# Mutating an antibody Fv against an Immunity 22 family protein

The target is an Immunity 22 family protein from Gammaproteobacteria, possibly a single domain of it.

Target sequence: MSDNKVHLWIGSNFLSEEDYMSYFELDYSTEGDIDDPNYKVRGFCRDLGIKWYDEDFIGIIPREENEVSLDILLEEAAIDEDEIKTVKAKCKSLGIKKANAMVWYADAELNIKPDSAISYNGLKYIGLFEGD

Starting Fv, numbered sequentially along each chain: VH: EVQLQESGPSLVKPSQTLSLTCSVTGDSVTKKSWSWIRKFPGNKLEYMGYIDTDGDTDYHPSLKSRISITRDTSKNQHYLQLSSVTTEDTATYYCANVRPRYWGEGTLVTVSA VL: DIVLTQSPATLSVTPGDSVSLSCRASQSVGLRLHWYQQKSHESPRLLIKYANERESGIPSRFSGSGSGTDFTLSINSVETEDFGMYFCQQSNQMPYTFGGGTKLEIK

Modelled complex:
């Protein structure tokens, strides 16, 4: 029903694979104790305003070398195919005609307030959609 | 379940236009992007290009001057046209989605005088 | 164009053997390398996507590894239904390209 919702980010990023993926890393140096004073909130969590996300729910699609049709990216997204037209319309309204990077998070209960004006490592937040 | 079926002539003369139809069942042709892929004698596969859900296309550069991929939403079909064929265009032609994950059964097209 | 070179061209094995198939790219494709199986008179079937992610419904005896330019498809304990052609495919940049294939055949 609505228990399979997916947050979606789309955009372009041309960093090395190592640098691109480091944005999503969680700090395990405090052994998962996010209240430890040495715990560092990194990249993706920082931009989302959270301390932690569940790595089992994130999809980080390997980027193509160049920007491609959004349909190439959306073929891989864990969203209901009936949402594709809406996603594409939202992308176009945000100035995204082509892209090479996409991330999704399949847990609507993640308490975030994403901002479409913020760059998430070159990606923009598109919305929360029905999952497939 | 998505099913794809190619149809069209099995024999085409050199210099003519090869025209193939892909019939889509189990999904709407407008909800996915569709590609054509061909397999030459000797097992060489070539990704020919695709049409996206907006109707925009991206073609293999070596085919760009000869290829057209189109669709008809009322018939739930998409099409391949390849102009000015030569015997080197002899191949089994598959329609598929863009990944591809769903493939048609394939149709052999022979280009011969 | 990115050239994918598969080796060996033919593997002759007995059911129960374990095998590895190689795919080498002429330039880096990152993780955007996929593996397909095509049996006689059938259409290709996606086995592995993004170098190491098994497609839904694919038996666990199939696995993939590698990144960049060197990739391997492994079949642990080959079964009789596994004989056929295996192709790698890159989707890092257009034109997307396929390898020349490895034929897996019964010894």
């Amino acid at each position: 029903m609505s228990d399979n919702k997916v947050h979606l980010w789309i955009g372009s990023n041309f960093l090395s694979e190592e640098d691109y993926m480091s944005y999503f890393e969680l700090d395990y140096s405090t052994e998962g104790d996010i209240d430890d004073p040495n715990y560092k909130v990194r990249g993706f969590c920082r931009d989302l305003g959270i301390k932690w996300y569940d790595e089992d729910f994130i999809g980080i699609i390997p980027r193509e070398e160049n920007e491609v049709s959004l349909d190439i990216l959306l073929e891989e997204a864990a969203i209901d195919e009936d949402e594709i037209k809406t996603v594409k319309a939202k992308c176009k309204s945000l100035g995204i005609k082509k892209a090479n990077a996409m991330v999704w998070y399949a847990d609507a209960e993640l308490n975030i307030k994403p901002d479409s004006a913020i760059s998430y490592n070159g990606l923009k937040y598109i919305g929360l959609f029905e999952g497939d | 379940e998505v099913q794809l079926q190619e149809s069209g002539p099995s024999l085409v003369k050199p210099s003519q236009t090869l025209s193939l139809t892909c019939s889509v069942t189990g999904d709407s042709v407008t909800k996915k992007s569709w590609s054509w892929i061909r397999k030459f004698p000797g097992n060489k596969l070539e990704y020919m290009g695709y049409i996206d859900t907006d109707g925009d296309t991206d073609y293999h550069p070596s085919l760009k001057s000869r290829i057209s991929i189109t669709r008809d939403t009322s018939k739930n079909q998409h099409y391949l046209q390849l102009s000015s064929v030569t015997t080197e265009d002899t191949a089994t032609y598959y329609c598929a989605n863009v990944r591809p994950r769903y493939w048609g059964e394939g149709t052999l097209v022979t280009v011969s005088a | 164009d990115i050239v994918l070179t598969q080796s060996p061209a033919t593997l002759s094995v007995t059911p129960g053997d374990s095998v590895s198939l190689s795919c080498r790219a002429s330039q880096s494709v990152g993780l955007r390398l996929h593996w397909y199986q095509q049996k006689s008179h059938e259409s290709p079937r996606l086995l592995i996507k993004y170098a190491n992610e098994r497609e839904s419904g694919i038996p666990s005896r199939f696995s993939g590894s590698g990144s960049g330019t060197d990739f391997t498809l492994s079949i642990n304990s080959v079964e009789t239904e596994d004989f056929g052609m295996y192709f790698c495919q890159q989707s890092n940049q257009m034109p997307y390209t396929f390898g020349g294939g490895t034929k897996l055949e019964i010894k």

All structures and binding outcomes described here are computed predictions, not measurements.

## 1. Light-chain p.Tyr96Leu

The predicted binding change for light-chain p.Tyr96Leu is a large decrease. In the template, meaning the best design so far, Tyr96 of CDR-L3 rests against the target's loop residue Glu64 and hydrogen-bonds to it. Leucine has neither the ring nor the hydroxyl, and offers a carboxylate no polar partner. The mutant gives no reliable model of the complex, so we cannot say which contacts survive. The starting design remains the template.

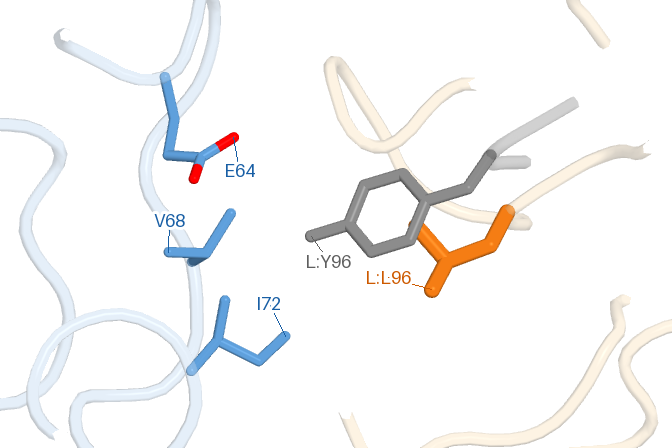
Light-chain p.Tyr96Leu beside target Glu64, Val68 and Ile72, with the old side chain in gray, the new one in orange and target residues in blue. Dashes in these pictures mark polar contacts in a single prediction; the discussion ignores those that don't recur across predictions.

## 2. Light-chain p.Tyr96His

The modelled effect of light-chain p.Tyr96His on binding is strongly negative. Histidine, like tyrosine, hydrogen-bonds to target Glu64 and lies against it, and light-chain Gln93 even gains a hydrogen bond to target Glu65. These contacts do not explain the loss. Perhaps the smaller ring fits the space less well, since keeping a type of contact need not preserve its geometry. We keep Tyr96.

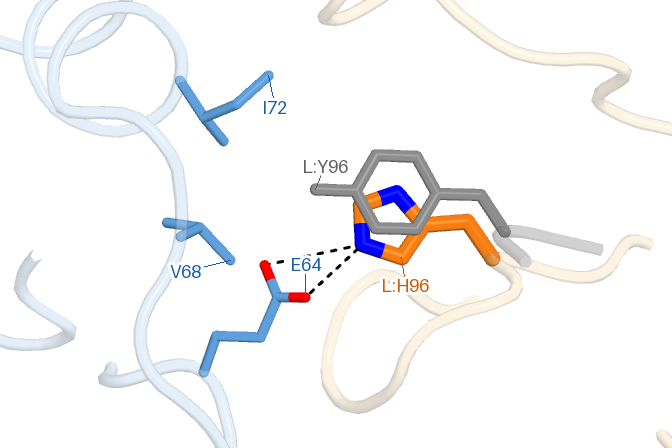
Light-chain p.Tyr96His with target Glu64, Val68 and Ile72.

## 3. Light-chain p.Asn92Gly

If we introduce light-chain p.Asn92Gly, we expect looser binding. Asn92, also in CDR-L3, holds the backbone of target Glu65 through both its own backbone and its side chain. Glycine preserves the backbone-to-backbone hydrogen bond but gives up the side-chain one. That loss, perhaps together with glycine's greater flexibility, probably accounts for the result. The template is unchanged.

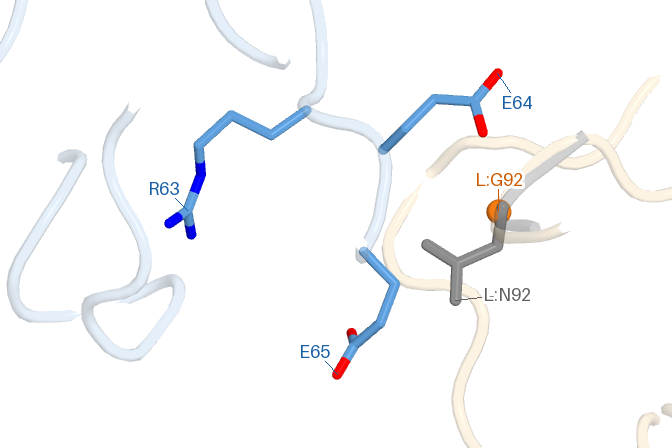
Light-chain p.Asn92Gly next to target Arg63, Glu64 and Glu65.

## 4. Heavy-chain p.Tyr50Ser

The heavy-chain p.Tyr50Ser variant is predicted to bind about as tightly as the template. Tyr50 of CDR-H2 leans on target Ser69 and Ile72, whereas the short serine makes no lasting contact. Heavy-chain Ser33 and Asp52 also lose their hydrogen bonds to target Asp71 and Ser69, respectively, and light-chain Arg32 comes away from target Arg63.

Meanwhile, heavy-chain Arg99 gains a salt bridge to target Glu64, settles against Ile72 and hydrogen-bonds to its backbone. These gains plausibly offset the losses, so a neutral outcome can conceal considerable rearrangement. The mutation is not carried forward.

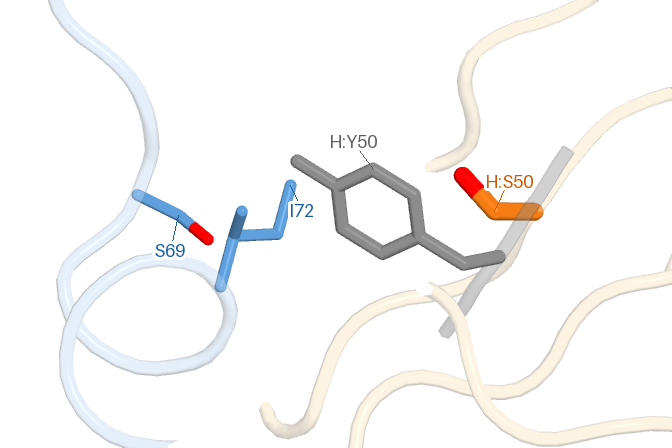
Heavy-chain p.Tyr50Ser with target Ser69 and Ile72.

## 5. Heavy-chain p.Asp54Val

For heavy-chain p.Asp54Val, the computed change in binding is a large decrease. Asp54 of CDR-H2 forms a salt bridge with Lys88 on a target helix. Valine removes the negative charge and puts a branched, nonpolar group in its place. Losing the charge pair is a likely contributor, but the mutant's position on the target is too uncertain for us to read its contacts. Asp54 stays.

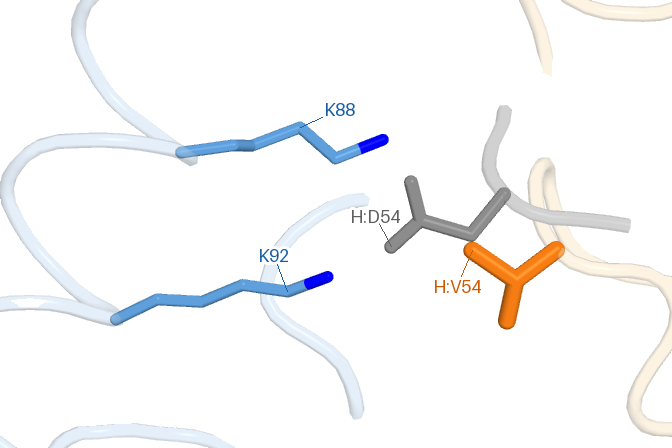
Heavy-chain p.Asp54Val near target Lys88 and Lys92.

## 6. Light-chain p.Tyr50Val

Light-chain p.Tyr50Val has a negative effect on predicted binding. This tyrosine, in CDR-L2, spans the target's strand residues Ile61 and Pro62 and its helix residue Glu76. Valine reaches only Pro62. Elsewhere, heavy-chain Lys31 loses its salt bridge to target Asp82, and light-chain Arg32 no longer touches target Arg63. The decline may reflect these losses together, with nothing gained in return, so we cannot assign it to the missing ring alone. The template stands.

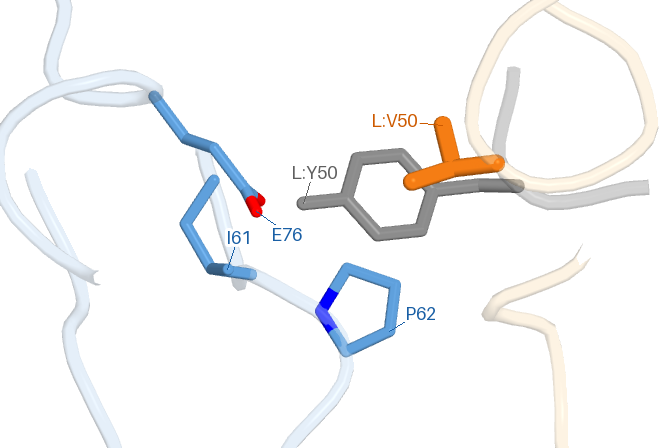
Light-chain p.Tyr50Val with target Ile61, Pro62 and Glu76.

## 7. Heavy-chain p.Lys32Tyr

With heavy-chain p.Lys32Tyr in place, the model gives looser binding. Lys32 of CDR-H1 makes a salt bridge with Glu81 on a target helix, while tyrosine only grazes that residue. The likely lesson is that this acidic spot suits a flexible, positively charged side chain better than a neutral ring. We retain Lys32.

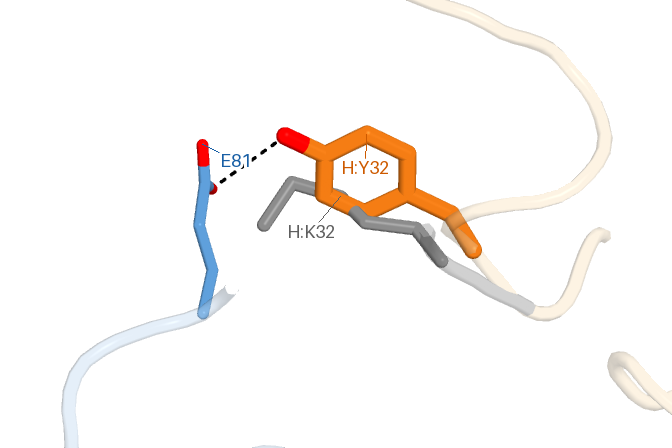
Heavy-chain p.Lys32Tyr beside target Glu81.

## 8. Light-chain p.Tyr96Trp

The light-chain p.Tyr96Trp variant is expected to bind far less tightly than the template. Tryptophan reproduces tyrosine's hydrogen bond and packing with target Glu64 and extends to target Ile72 as well. Again, the contacts do not account for the outcome. Position 96 typically lies where the light and heavy chains meet, so a bulkier ring might disturb their fit. The mutation is set aside.

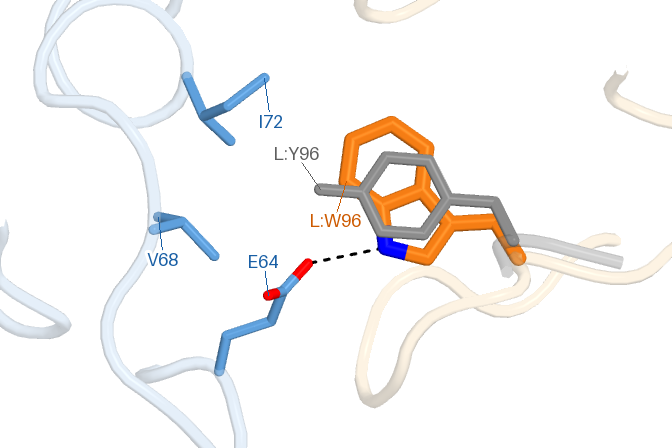
Light-chain p.Tyr96Trp with target Glu64, Val68 and Ile72.

## 9. Heavy-chain p.Asp54Trp

The predicted change in binding for heavy-chain p.Asp54Trp is a decrease. The salt bridge to target Lys88 gives way to a ring lying against Lys88 and Lys92. Heavy-chain Asp56 gains a salt bridge to target Lys97, and light-chain Arg32 loses contact with target Arg63.

Tryptophan can pack along the hydrocarbon part of a lysine, which may be why it costs less than valine did. Both replacements fall short of aspartate, suggesting that this basic patch favors a negative charge. The template keeps Asp54.

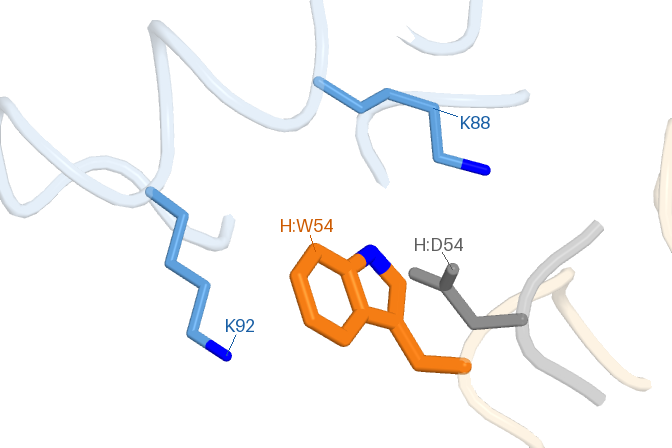
Heavy-chain p.Asp54Trp with target Lys88 and Lys92.

## 10. Light-chain p.Tyr50Ile

The computed effect of light-chain p.Tyr50Ile on binding is neutral. Like valine, isoleucine touches target Pro62 but gives up Ile61 and Glu76, and light-chain Arg32 again leaves target Arg63. This time, however, Arg32 gains a salt bridge to target Glu76. Heavy-chain Arg99 also forms a salt bridge with target Glu64 and a hydrogen bond to the backbone of Ile72.

These new contacts may compensate for the ring, though it is unclear why they appear with isoleucine and not valine. With no net gain, Tyr50 stays.

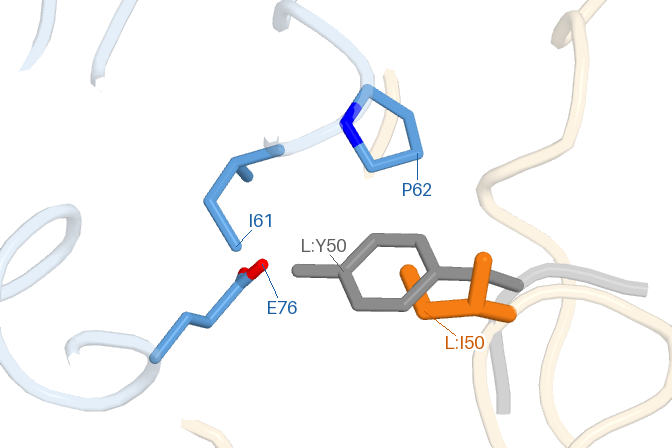
Light-chain p.Tyr50Ile with target Ile61, Pro62 and Glu76.

## 11. Light-chain p.Tyr96Arg

If we introduce light-chain p.Tyr96Arg, the prediction is much looser binding. Arginine replaces tyrosine's hydrogen bond and packing with a salt bridge to target Glu64, so charge complementarity is evidently not enough. Leucine, histidine, tryptophan and arginine all fare far worse here, from which we infer that the site depends on tyrosine's particular shape and hydroxyl placement. We keep the template.

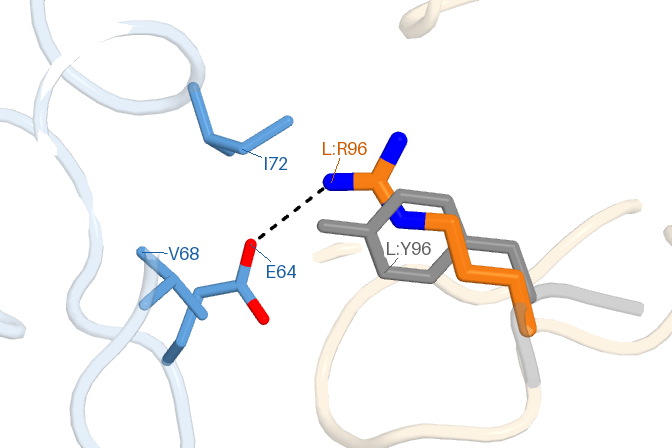
Light-chain p.Tyr96Arg with target Glu64, Val68 and Ile72.

## 12. Heavy-chain p.Thr53Arg

The heavy-chain p.Thr53Arg variant is predicted to bind more tightly than the template. Thr53 of CDR-H2 hydrogen-bonds to target Asp71 and Lys88, and also holds Asp71 through packing and a backbone hydrogen bond. Arginine gives up the threonine's side-chain hydrogen bonds but keeps the backbone bond and the packing. It adds a salt bridge to Asp71 and reaches target Ile84.

Nearby, heavy-chain Ser33 loses its hydrogen bond to Asp71, heavy-chain Tyr50 leaves target Ser69, and heavy-chain Asp54 comes close to the like-charged Asp71. Light-chain Asn92 gains packing against target Glu65. Arginine's long, positive side chain plausibly outweighs the costs by meeting both an acidic and a nonpolar residue. This variant becomes the template.

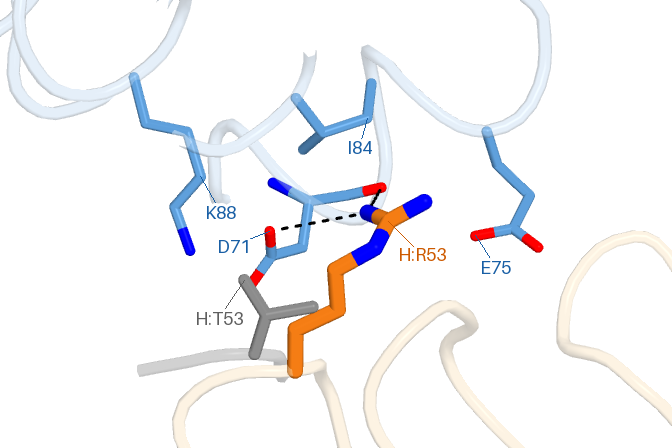
Heavy-chain p.Thr53Arg among target Asp71, Glu75, Ile84 and Lys88.

## 13. Light-chain p.Ser91Asp

For light-chain p.Ser91Asp, the modelled change in binding is an increase. Serine and aspartate alike only brush target Glu64 from this CDR-L3 position, so direct contact does not explain the gain. The changes lie elsewhere: light-chain Arg32 switches its salt bridge from target Glu64 to Glu76, light-chain Tyr50 gains a hydrogen bond to Glu76, and heavy-chain Ser33 packs against target Glu75.

The new carboxylate may act indirectly, by repositioning neighboring binder side chains. The template now carries both heavy-chain Arg53 and light-chain Asp91.

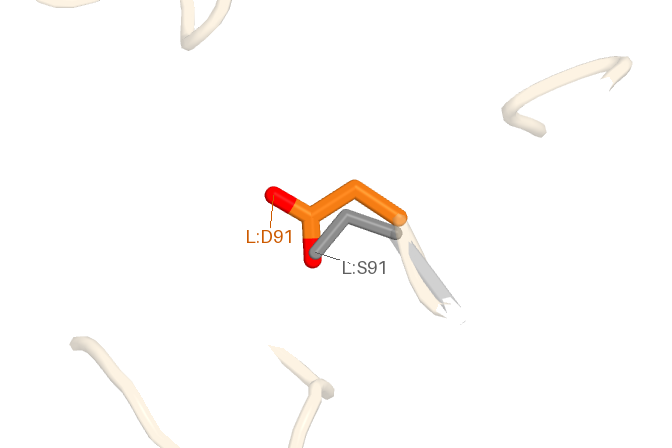
Light-chain p.Ser91Asp, with no target residue near enough to be shown.

## 14. Light-chain p.Tyr50Gly

Light-chain p.Tyr50Gly has a strongly negative effect on predicted binding. In the current template, Tyr50 covers target Ile61, Pro62 and Glu76 and hydrogen-bonds to Glu76. Glycine keeps no stable contact, and heavy-chain Ser33 loses its packing against target Glu75.

Valine and isoleucine at least reached Pro62 and fared better, although they were tested on the earlier template. The series suggests that this position needs enough bulk to meet the target's nonpolar strand. We retain Tyr50.

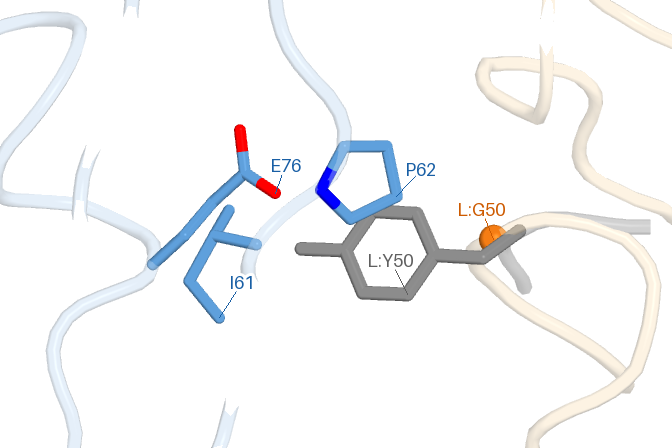
Light-chain p.Tyr50Gly with target Ile61, Pro62 and Glu76.

## 15. Heavy-chain p.Asp58Gly

On introducing heavy-chain p.Asp58Gly, we expect binding to hold steady. Neither residue at this CDR-H2 position makes a persistent contact with the target. Heavy-chain Arg99 gains a hydrogen bond to the backbone of target Ile72, and heavy-chain Arg101 gains a salt bridge to target Glu76, while light-chain Asp91 ends up near the like-charged Glu76. These shifts appear to be minor or to cancel, and the mutation is not adopted.

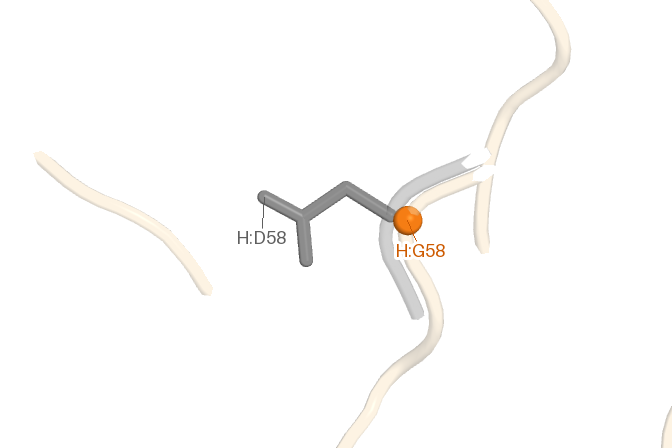
Heavy-chain p.Asp58Gly, with no target residue close enough to be drawn.

## What the predictions favor for this target

The best design combines heavy-chain p.Thr53Arg with light-chain p.Ser91Asp. It is predicted to bind more tightly than the starting Fv, and its interface is modelled with confidence.

Final sequence: VH: EVQLQESGPSLVKPSQTLSLTCSVTGDSVTKKSWSWIRKFPGNKLEYMGYIDRDGDTDYHPSLKSRISITRDTSKNQHYLQLSSVTTEDTATYYCANVRPRYWGEGTLVTVSA VL: DIVLTQSPATLSVTPGDSVSLSCRASQSVGLRLHWYQQKSHESPRLLIKYANERESGIPSRFSGSGSGTDFTLSINSVETEDFGMYFCQQDNQMPYTFGGGTKLEIK

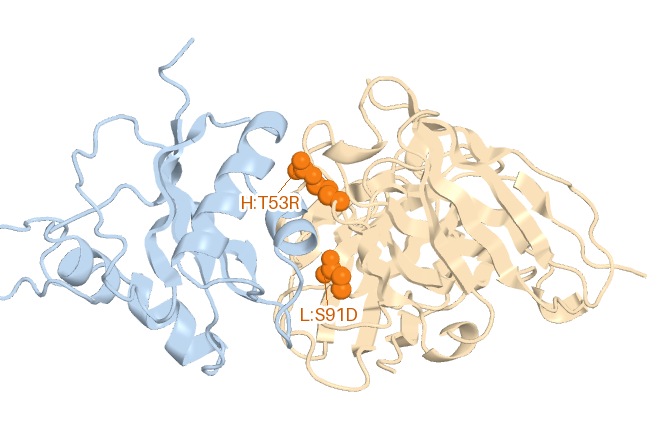
The whole final complex, with the target in pale blue, the binder in pale orange and the side chains that differ from the start as orange spheres.

The predictions favor charges matched locally to a mostly acidic surface. Heavy-chain Lys31 and Lys32 pair with target Asp82 and Glu81, heavy-chain Arg99 with Glu64 and Glu76, and light-chain Arg32 with Glu76. The target's basic Lys88 calls for the opposite charge, supplied by heavy-chain Asp54.

Arginine is favored at heavy-chain 53. In the final model it keeps its backbone hydrogen bond to target Asp71 and its packing on Asp71 and Ile84, but not the salt bridge, so its reach may matter as much as its charge. Aspartate is favored at light-chain 91, apparently for indirect reasons.

Shape matters most at light-chain 96, where only tyrosine serves well against target Glu64. Light-chain 92 favors asparagine for holding the backbone of target Glu65, and light-chain 50 favors bulk over target Pro62, with isoleucine matching tyrosine on the starting template. Heavy-chain 50 and 58 each tolerate the smaller residue tried.

The predictions argue against replacing light-chain Tyr96, placing glycine at light-chain 50 or 92, using valine at light-chain 50, or trading the charges of heavy-chain Lys32 and Asp54 for nonpolar or aromatic side chains.